Target, a bacterial surface antigen domain-containing protein (possibly a single domain of it): MMNDYDRKQQENAVFFALNNLKTGQLTRWYNGNTGARGTVKVSMSYPQGSGYCRVLMSQIYYNNKKRDFSETACINSIDNTWRFVR

Starting binder, a nanobody: EVQLQASGGGFVQPGGSLRLSCAASGATLGVLTMGWFRQAPGKEREFVSAIGRENVNLHYYADSVKGRFTISRDNSKNTVYLQMNSLRAEDTATYYCAWLVRLNPDEVKLYWGQGTQVTVSS

Modelled complex:
Amino acid sequence: MMNDYDRKQQENAVFFALNNLKTGQLTRWYNGNTGARGTVKVSMSYPQGSGYCRVLMSQIYYNNKKRDFSETACINSIDNTWRFVR
Amino acid sequence: EVQLQASGGGFVQPGGSLRLSCAASGATLGVLTMGWFRQAPGKEREFVSAIGRENVNLHYYADSVKGRFTISRDNSKNTVYLQMNSLRAEDTATYYCAWLVRLNPDEVKLYWGQGTQVTVSS
Repeated sequence: MMNDYDRKQQENAVFFALNNLKTGQLTRWYNGNTGARGTVKVSMSYPQGSGYCRVLMSQIYYNNKKRDFSETACINSIDNTWRFVR
Repeated sequence: EVQLQASGGGFVQPGGSLRLSCAASGATLGVLTMGWFRQAPGKEREFVSAIGRENVNLHYYADSVKGRFTISRDNSKNTVYLQMNSLRAEDTATYYCAWLVRLNPDEVKLYWGQGTQVTVSS
């Protein structure tokens, strides 16, 4: 179970990647106090309506465990709001 | 509702320095990242730098500005700064600050400030 600080690090990395990285780029975080670390990569971007969507691939390591998962979020030019696709 | 005010632009010679400020007013609960973008005439807006919220040591820089620009924040003033050193002609642009703010578990909104002009010329 990740602590709150490390969950916030992952959250910031996700939104940094969504808004700022080019497709194929990644960002990383690391907590020297817990040894937890993560990477978030923008694996795909595609147009959708008045904006676009991005697919992110995350890898998180903590307590000798690894989690891999993907998320998709879309933003439109009307309200400038990112929404995750369920 | 968050409103952003960017300031600190101006005219400077190559090699000079400027410090941009972006102050936020309104509710700042839920802020995730704060950053700077720039746009030169006839070009697309490009990322410059971003910083995470107070307890997150995430600093990001575009390759073109690494080593020359430094992003920082003052949480007591709800302000993010961009220190720009060793300025070059290609840094000439309108600089915009942008904040990402969580509205609820499913929605994160991108707020833009009005631009501040930076002109680097002999």

The target site includes a helical stretch carrying E11, N12, F15, F16, N19 and N20, and a loop and strand running from D79 to R86. The nanobody meets it with its three binding loops (CDR1, CDR2 and CDR3) and some framework residues. Numbering runs sequentially along each chain, without an antibody scheme.

All structures and outcomes here are computed predictions, untested by experiment. Each step alters the current lead, the best binder so far, beginning with the starting nanobody.

## Step 1: position 58

The binder's L58, in CDR2, rests against target N12. What does L to V at position 58 do?

Prediction: Affinity is essentially unchanged, and the current lead stays. The shorter V only grazes target Q9 and N12, so the original contact probably contributes little.

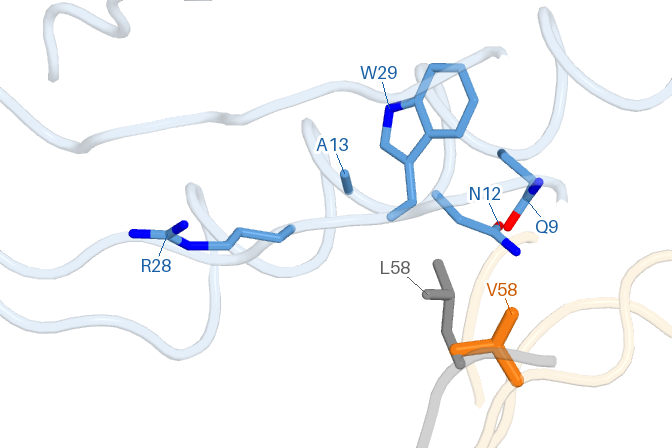
L to V at position 58 near target Q9 and N12, with the old side chain gray, the new one orange and target residues blue. The close-ups each come from a single predicted structure, whose polar contacts are dashed; the description keeps to bonds found in a majority of the models.

## Step 2: position 109

In CDR3, K109 just brushes target D79, N80 and T81. How does K to R at position 109 fare?

Prediction: The variant ranks far lower, with no reliable placement on the target. The charge is preserved, and such faint contacts do not explain the drop.

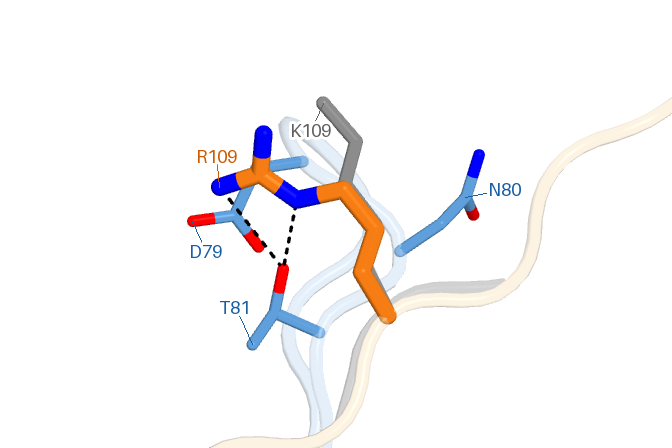
K to R at position 109, with target D79, N80 and T81.

## Step 3: position 110

CDR3's L110 lies against target N19 and forms a backbone hydrogen bond with N80. What follows from L to F at position 110?

Prediction: Affinity is predicted to fall sharply, and no convincing complex forms. A rigid ring may fit poorly beside that backbone pairing.

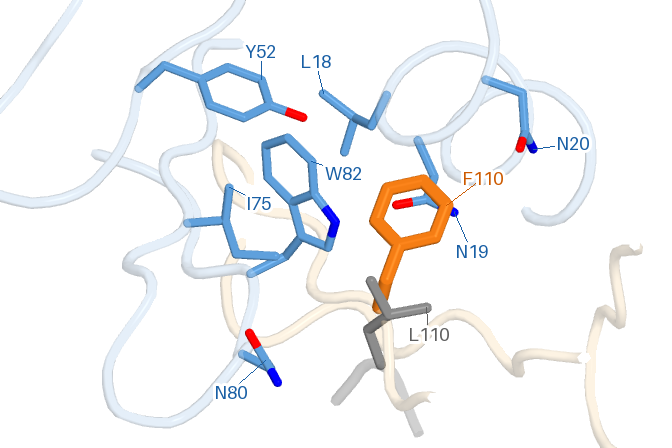
L to F at position 110, overlaid near target N19, N80 and W82.

## Step 4: position 102

R102, also in CDR3, forms a salt bridge with target E11. What happens with F to replace it, a change of R to F at position 102?

Prediction: The design ranks much lower and has no dependable pose. F cannot pair with an acid, so the missing salt bridge is a likely cause.

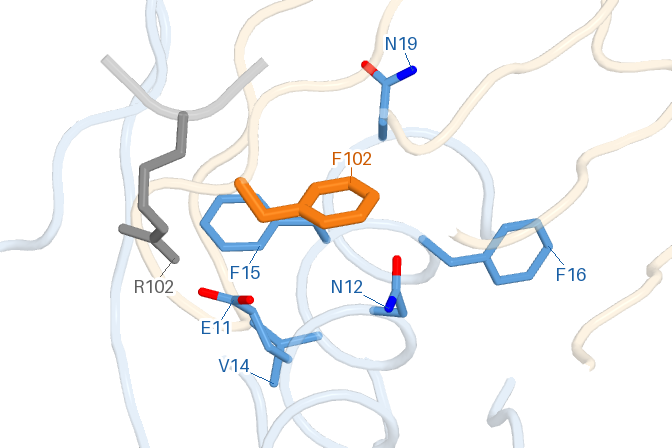
R to F at position 102, overlaid near target E11 and F15.

## Step 5: positions 100, 108 and 110

In CDR3, L100 contacts target F15 and N19, V108 contacts F15, and L110 contacts N19. The last two also make backbone hydrogen bonds with target W82 and N80, respectively. What comes of L to F at position 100, V to A at 108 and L to M at 110?

Prediction: Predicted affinity decreases. These contacts all survive and F100 also reaches target W82, so the contacts offer no explanation, and no single change can be blamed.

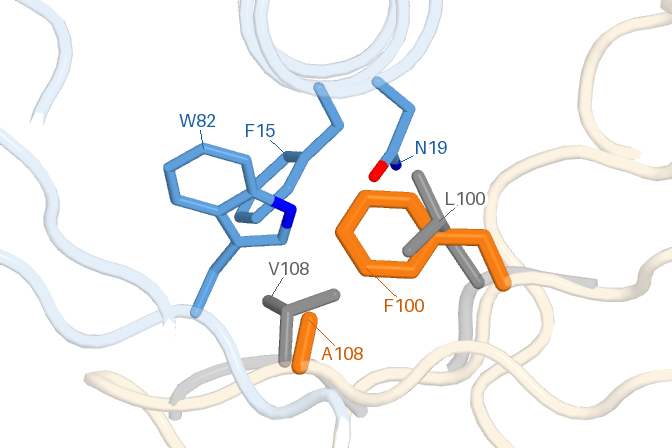
L to F at position 100 and V to A at 108, with target F15, N19 and W82.

## Step 6: positions 58, 100 and 106

L58 touches target N12, L100 touches F15 and N19, and CDR3's D106 forms a salt bridge with R86. How do L to V at position 58, L to F at 100 and D to S at 106 work together?

Prediction: They rank far lower, leaving the binding mode uncertain. Since V58 alone is neutral, suspicion falls on the bulkier F100 or the loss of the acid at 106.

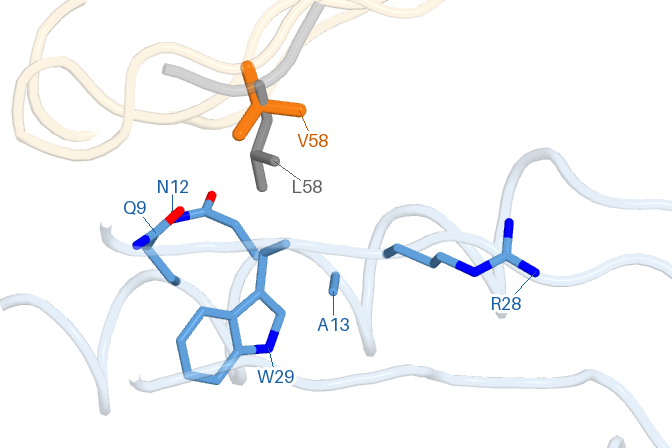
L to V at position 58, overlaid near target Q9, N12 and A13.

## Step 7: position 33

T33, in CDR1, sits against target N12. What is the effect of T to Y at position 33?

Prediction: Predicted affinity increases, and this becomes the current lead. Y33 leans on target F15 and hydrogen bonds to N19 and N20. Its ring and hydroxyl seem to suit this mix of aromatic and amide groups, even though the binder's A50 loses target F16 and its L110 no longer lies against N19.

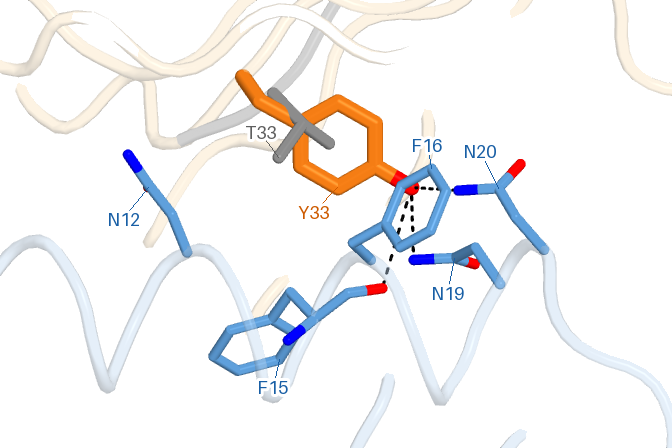
T to Y at position 33, with target N12, F15, F16, N19 and N20.

## Step 8: position 102

The binder's R102 pairs with target E11. How does R to N at position 102 compare?

Prediction: It ranks far below the current lead, without a trustworthy pose. N is polar, but probably too short and lacking the charge to hold E11.

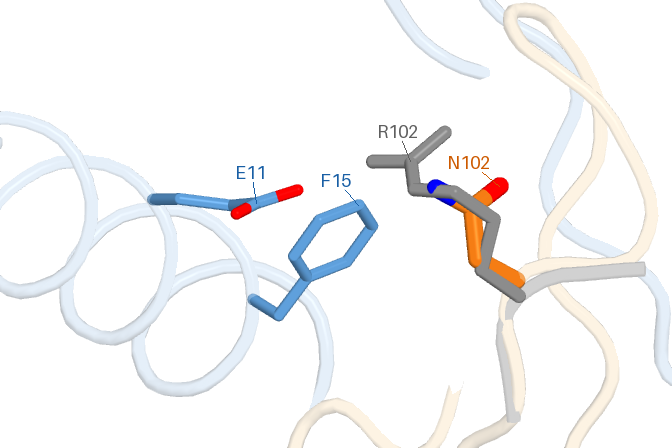
R to N at position 102, with target E11 and F15.

## Step 9: position 32

CDR1's L32 nestles against target E11 and F15. Does L to I at position 32 matter?

Prediction: The variant ranks higher and takes over as the current lead. I32 touches the same residues, while the binder's Y33 loses its hydrogen bond to target N19. The contacts leave the gain unexplained, though branching nearer the backbone might steady the loop.

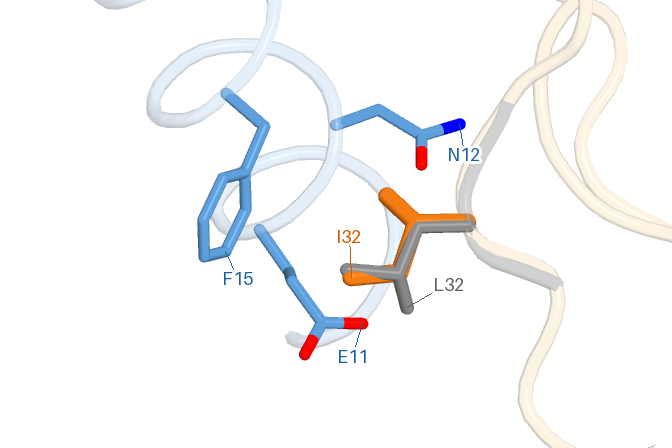
L to I at position 32, with target E11, N12 and F15.

## Step 10: position 108

V108 meets the ring of target F15 and bonds to the backbone of W82. What does V to D at position 108 bring?

Prediction: Predicted affinity decreases steeply, with no credible docking. Burying a charge against an aromatic ring is likely to be costly.

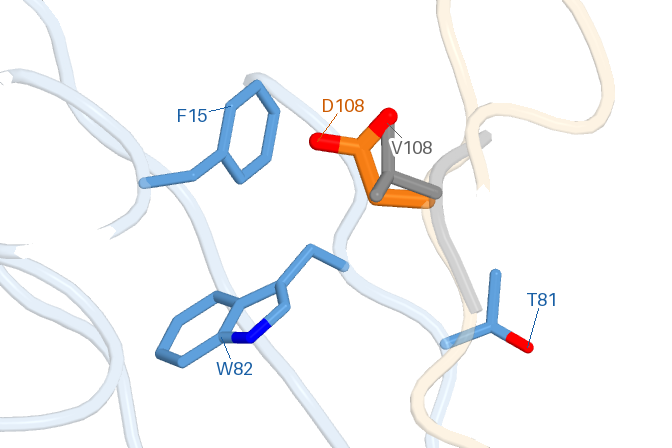
V to D at position 108, overlaid near target F15, T81 and W82.

## Step 11: positions 33, 107 and 109

Y33 now contacts target F15 and F16 and hydrogen bonds to N20. CDR3's E107 touches target T81 and forms a salt bridge with R83, while K109 skims D79 through T81. What results from Y to L at position 33, E to R at 107 and K to S at 109?

Prediction: The design ranks far lower and binds in a different orientation. L33 lands on target S45, Y46 and Y52; R107 only grazes N19, and S109 grazes I75 and N80. Repulsion from target R83 and the lost bond to N20 could both contribute.

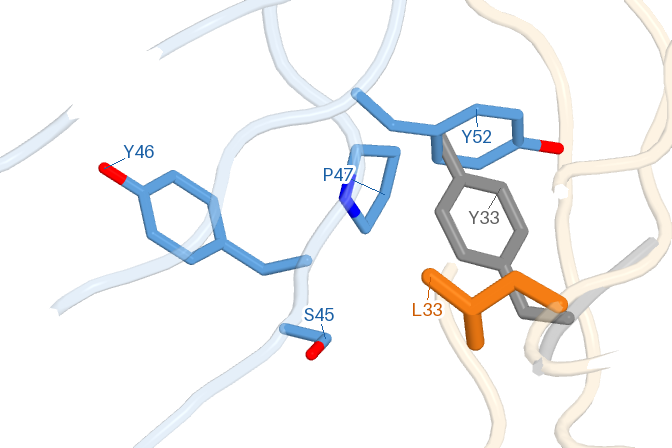
Y to L at position 33, overlaid near target S45, Y46 and Y52.

## Step 12: positions 33, 105 and 108

Y33 engages target F15, F16 and N20, CDR3's P105 has no consistent partner, and V108 meets F15 and W82. What about Y to D at position 33, P to R at 105 and V to A at 108?

Prediction: Predicted affinity rises, and all three changes enter the current lead. D33 keeps target F16 and the hydrogen bond to N20, R105 lightly touches F15, F84 and R86, and A108 retains its predecessor's contacts.

The binder also shifts: its I32 trades target E11 for N12, A50 gains F16 and N20, F47 leaves F16, and R53 leaves K8. Smaller side chains may let it settle better, but the credit cannot be divided.

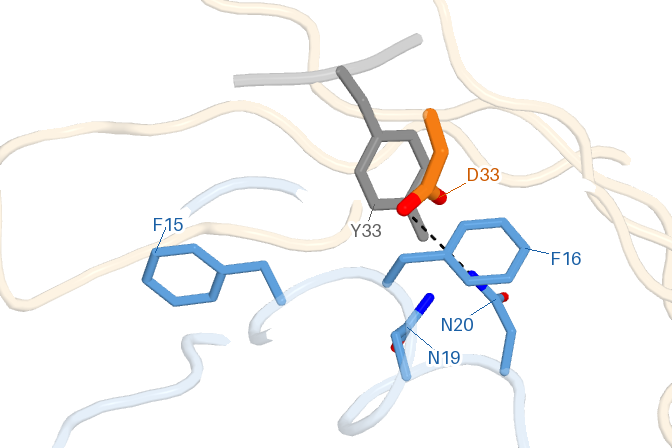
Y to D at position 33, with target F15, F16, N19 and N20.

## Step 13: positions 55, 106 and 108

CDR2's N55 hydrogen bonds to target Q9. D106 holds target R86 by a salt bridge and F84 through the backbone, and A108 meets F15 and W82. Where do N to L at position 55, D to E at 106 and A to T at 108 leave the design?

Prediction: It ranks much lower, and the complex is unresolved. L cannot make the side-chain bond to Q9, and the two larger CDR3 residues may disturb the strand pairing. Their effects are not separable here.

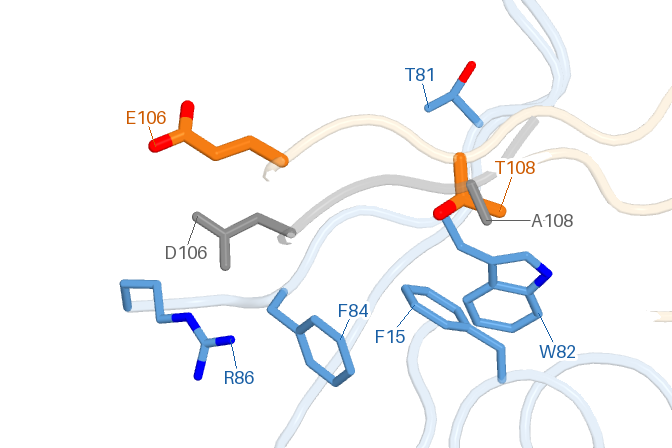
D to E at position 106 and A to T at 108, overlaid near target F15, W82, F84 and R86.

## Step 14: position 55

The binder's N55 has its hydrogen bond to target Q9. What does N to D at position 55 do?

Prediction: The ranking holds level, and the current lead is kept. D55 makes only slight contact with Q9, suggesting that the bond is dispensable.

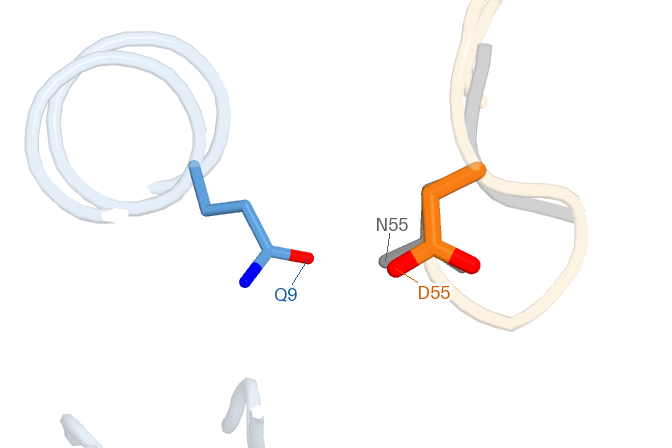
N to D at position 55, with target Q9.

## Step 15: position 108

A108 faces target F15 and pairs with the backbone of W82. How does A to T at position 108 fare alone?

Prediction: Predicted affinity decreases. T108 keeps both contacts, but the binder's D106 loses its bonds to target F84 and R86. Earlier leads carry the similarly sized V, so the hydroxyl may be the problem, although the shifted pose could also leave less room.

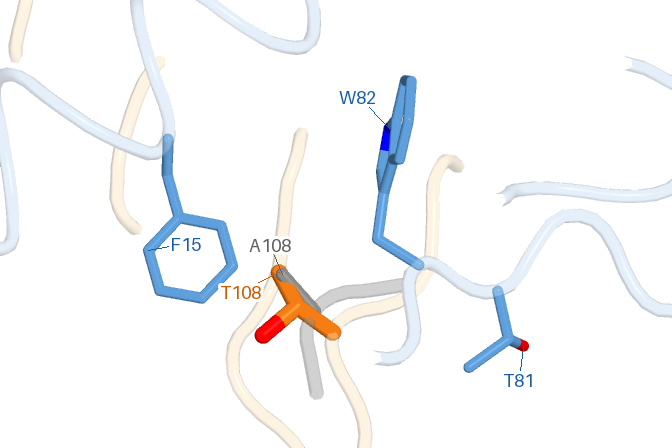
A to T at position 108, with target F15, T81 and W82.

## Step 16: positions 32, 102 and 103

I32 touches target N12 and F15. R102 lies along target F15 and pairs with E11, and its CDR3 neighbor L103 brushes T81. What follows from I to L at position 32, R to E at 102 and L to I at 103?

Prediction: The design drops far down the ranking, with no secure placement. An acid facing target E11 is the likeliest cause, though this step also reverses a helpful change at 32.

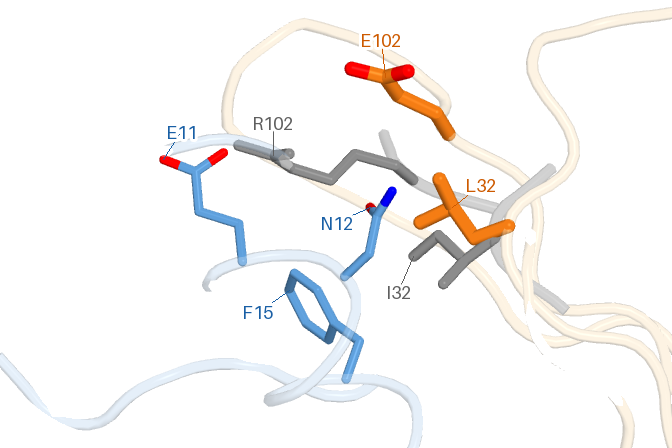
I to L at position 32 and R to E at 102, overlaid near target E11, N12 and F15.

## Step 17: position 110

L110 rests on target N19 and bonds to the backbone of N80. What is the effect of L to R at position 110?

Prediction: Predicted affinity stays about the same, and the current lead remains. R110 keeps the backbone bond and hydrogen bonds to N19, while the binder's E54 gains a salt bridge with target K8. A flexible chain may fit where the ring of F does not.

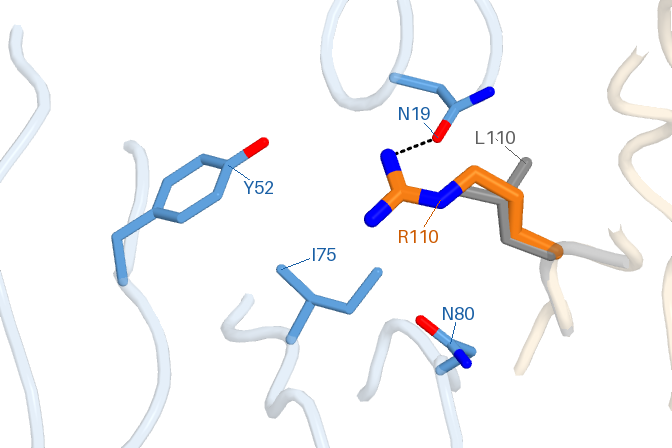
L to R at position 110, with target N19, Y52, I75 and N80.

## Step 18: position 102

R102 contacts target F15 and forms its salt bridge with E11. What comes of R to T at position 102?

Prediction: The variant ranks lower. T102 merely grazes target K8, and a new contact between the binder's L58 and target N12 apparently cannot offset the loss of E11 and F15.

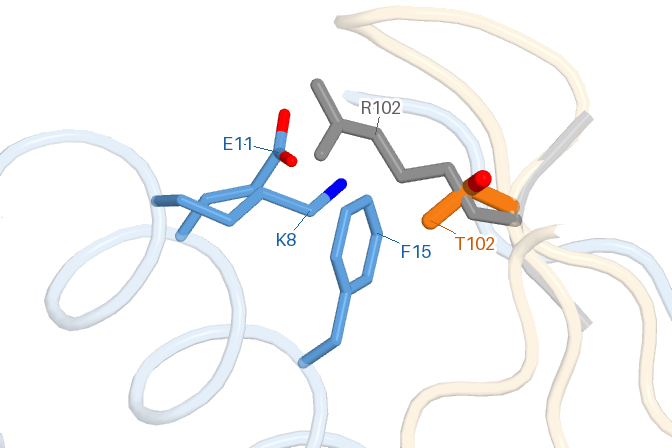
R to T at position 102, with target K8, E11 and F15.

## Step 19: position 102

With R102 touching target E11 and F15, how does R to N at position 102 fare in the current lead?

Prediction: Predicted affinity decreases greatly, again without a reliable pose. The changes adopted since step 8 do not appear to make up for the missing charge.

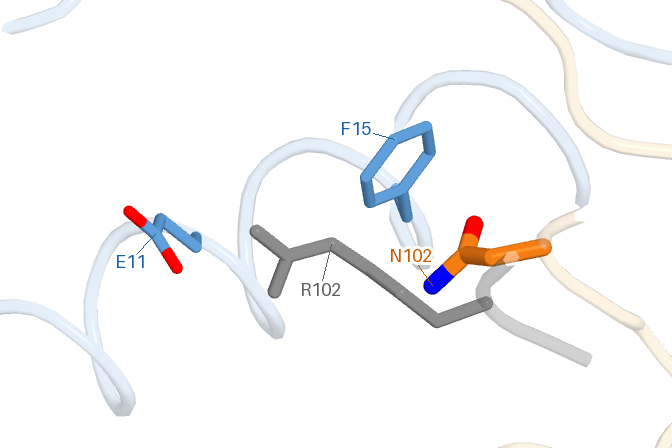
R to N at position 102, overlaid near target E11 and F15.

## What this target wants

The best design overall comes from step 12: EVQLQASGGGFVQPGGSLRLSCAASGATLGVIDMGWFRQAPGKEREFVSAIGRENVNLHYYADSVKGRFTISRDNSKNTVYLQMNSLRAEDTATYYCAWLVRLNRDEAKLYWGQGTQVTVSS

It differs from the start by L to I at position 32, T to D at 33, P to R at 105 and V to A at 108. It ranks far higher than the start, with a confidently predicted interface.

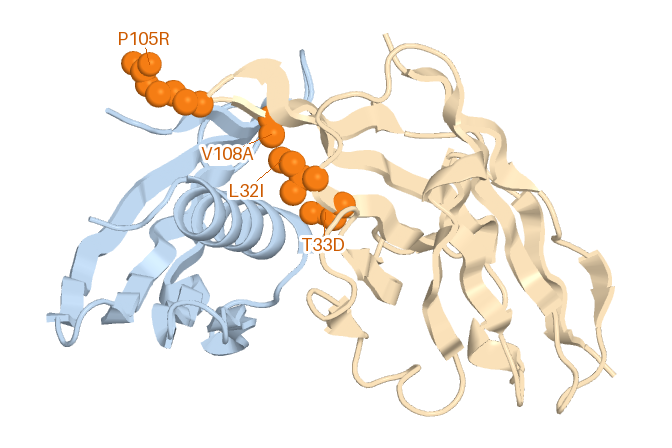
The final complex, with the target pale blue, the binder pale orange and side chains that differ from the start as orange spheres.

The predictions favor a binder that grips the target's helix and pairs with its neighboring strand. On the helix, the clearest need is the long, positive R at binder position 102, facing target E11; every replacement tried ranks lower. Target F15 is covered by the binder's nonpolar I32, L100 and A108, and F16 by A50, L58 and Y60. Position 33 does well with a side chain that hydrogen bonds to target N20, as Y and D both do.

Along the strand, binder positions 106, 108 and 110 make backbone bonds to target F84, W82 and N80. The acids D106 and E107 complement target R86 and R83 and seem worth keeping, although neither is tested alone. Position 108 favors a small nonpolar residue, and 110 accepts L or R. Positions 55 and 58 tolerate the modest changes tried alone.

The predictions argue against giving up R102, placing D or T at 108, putting F at 110, or swapping K for R at 109.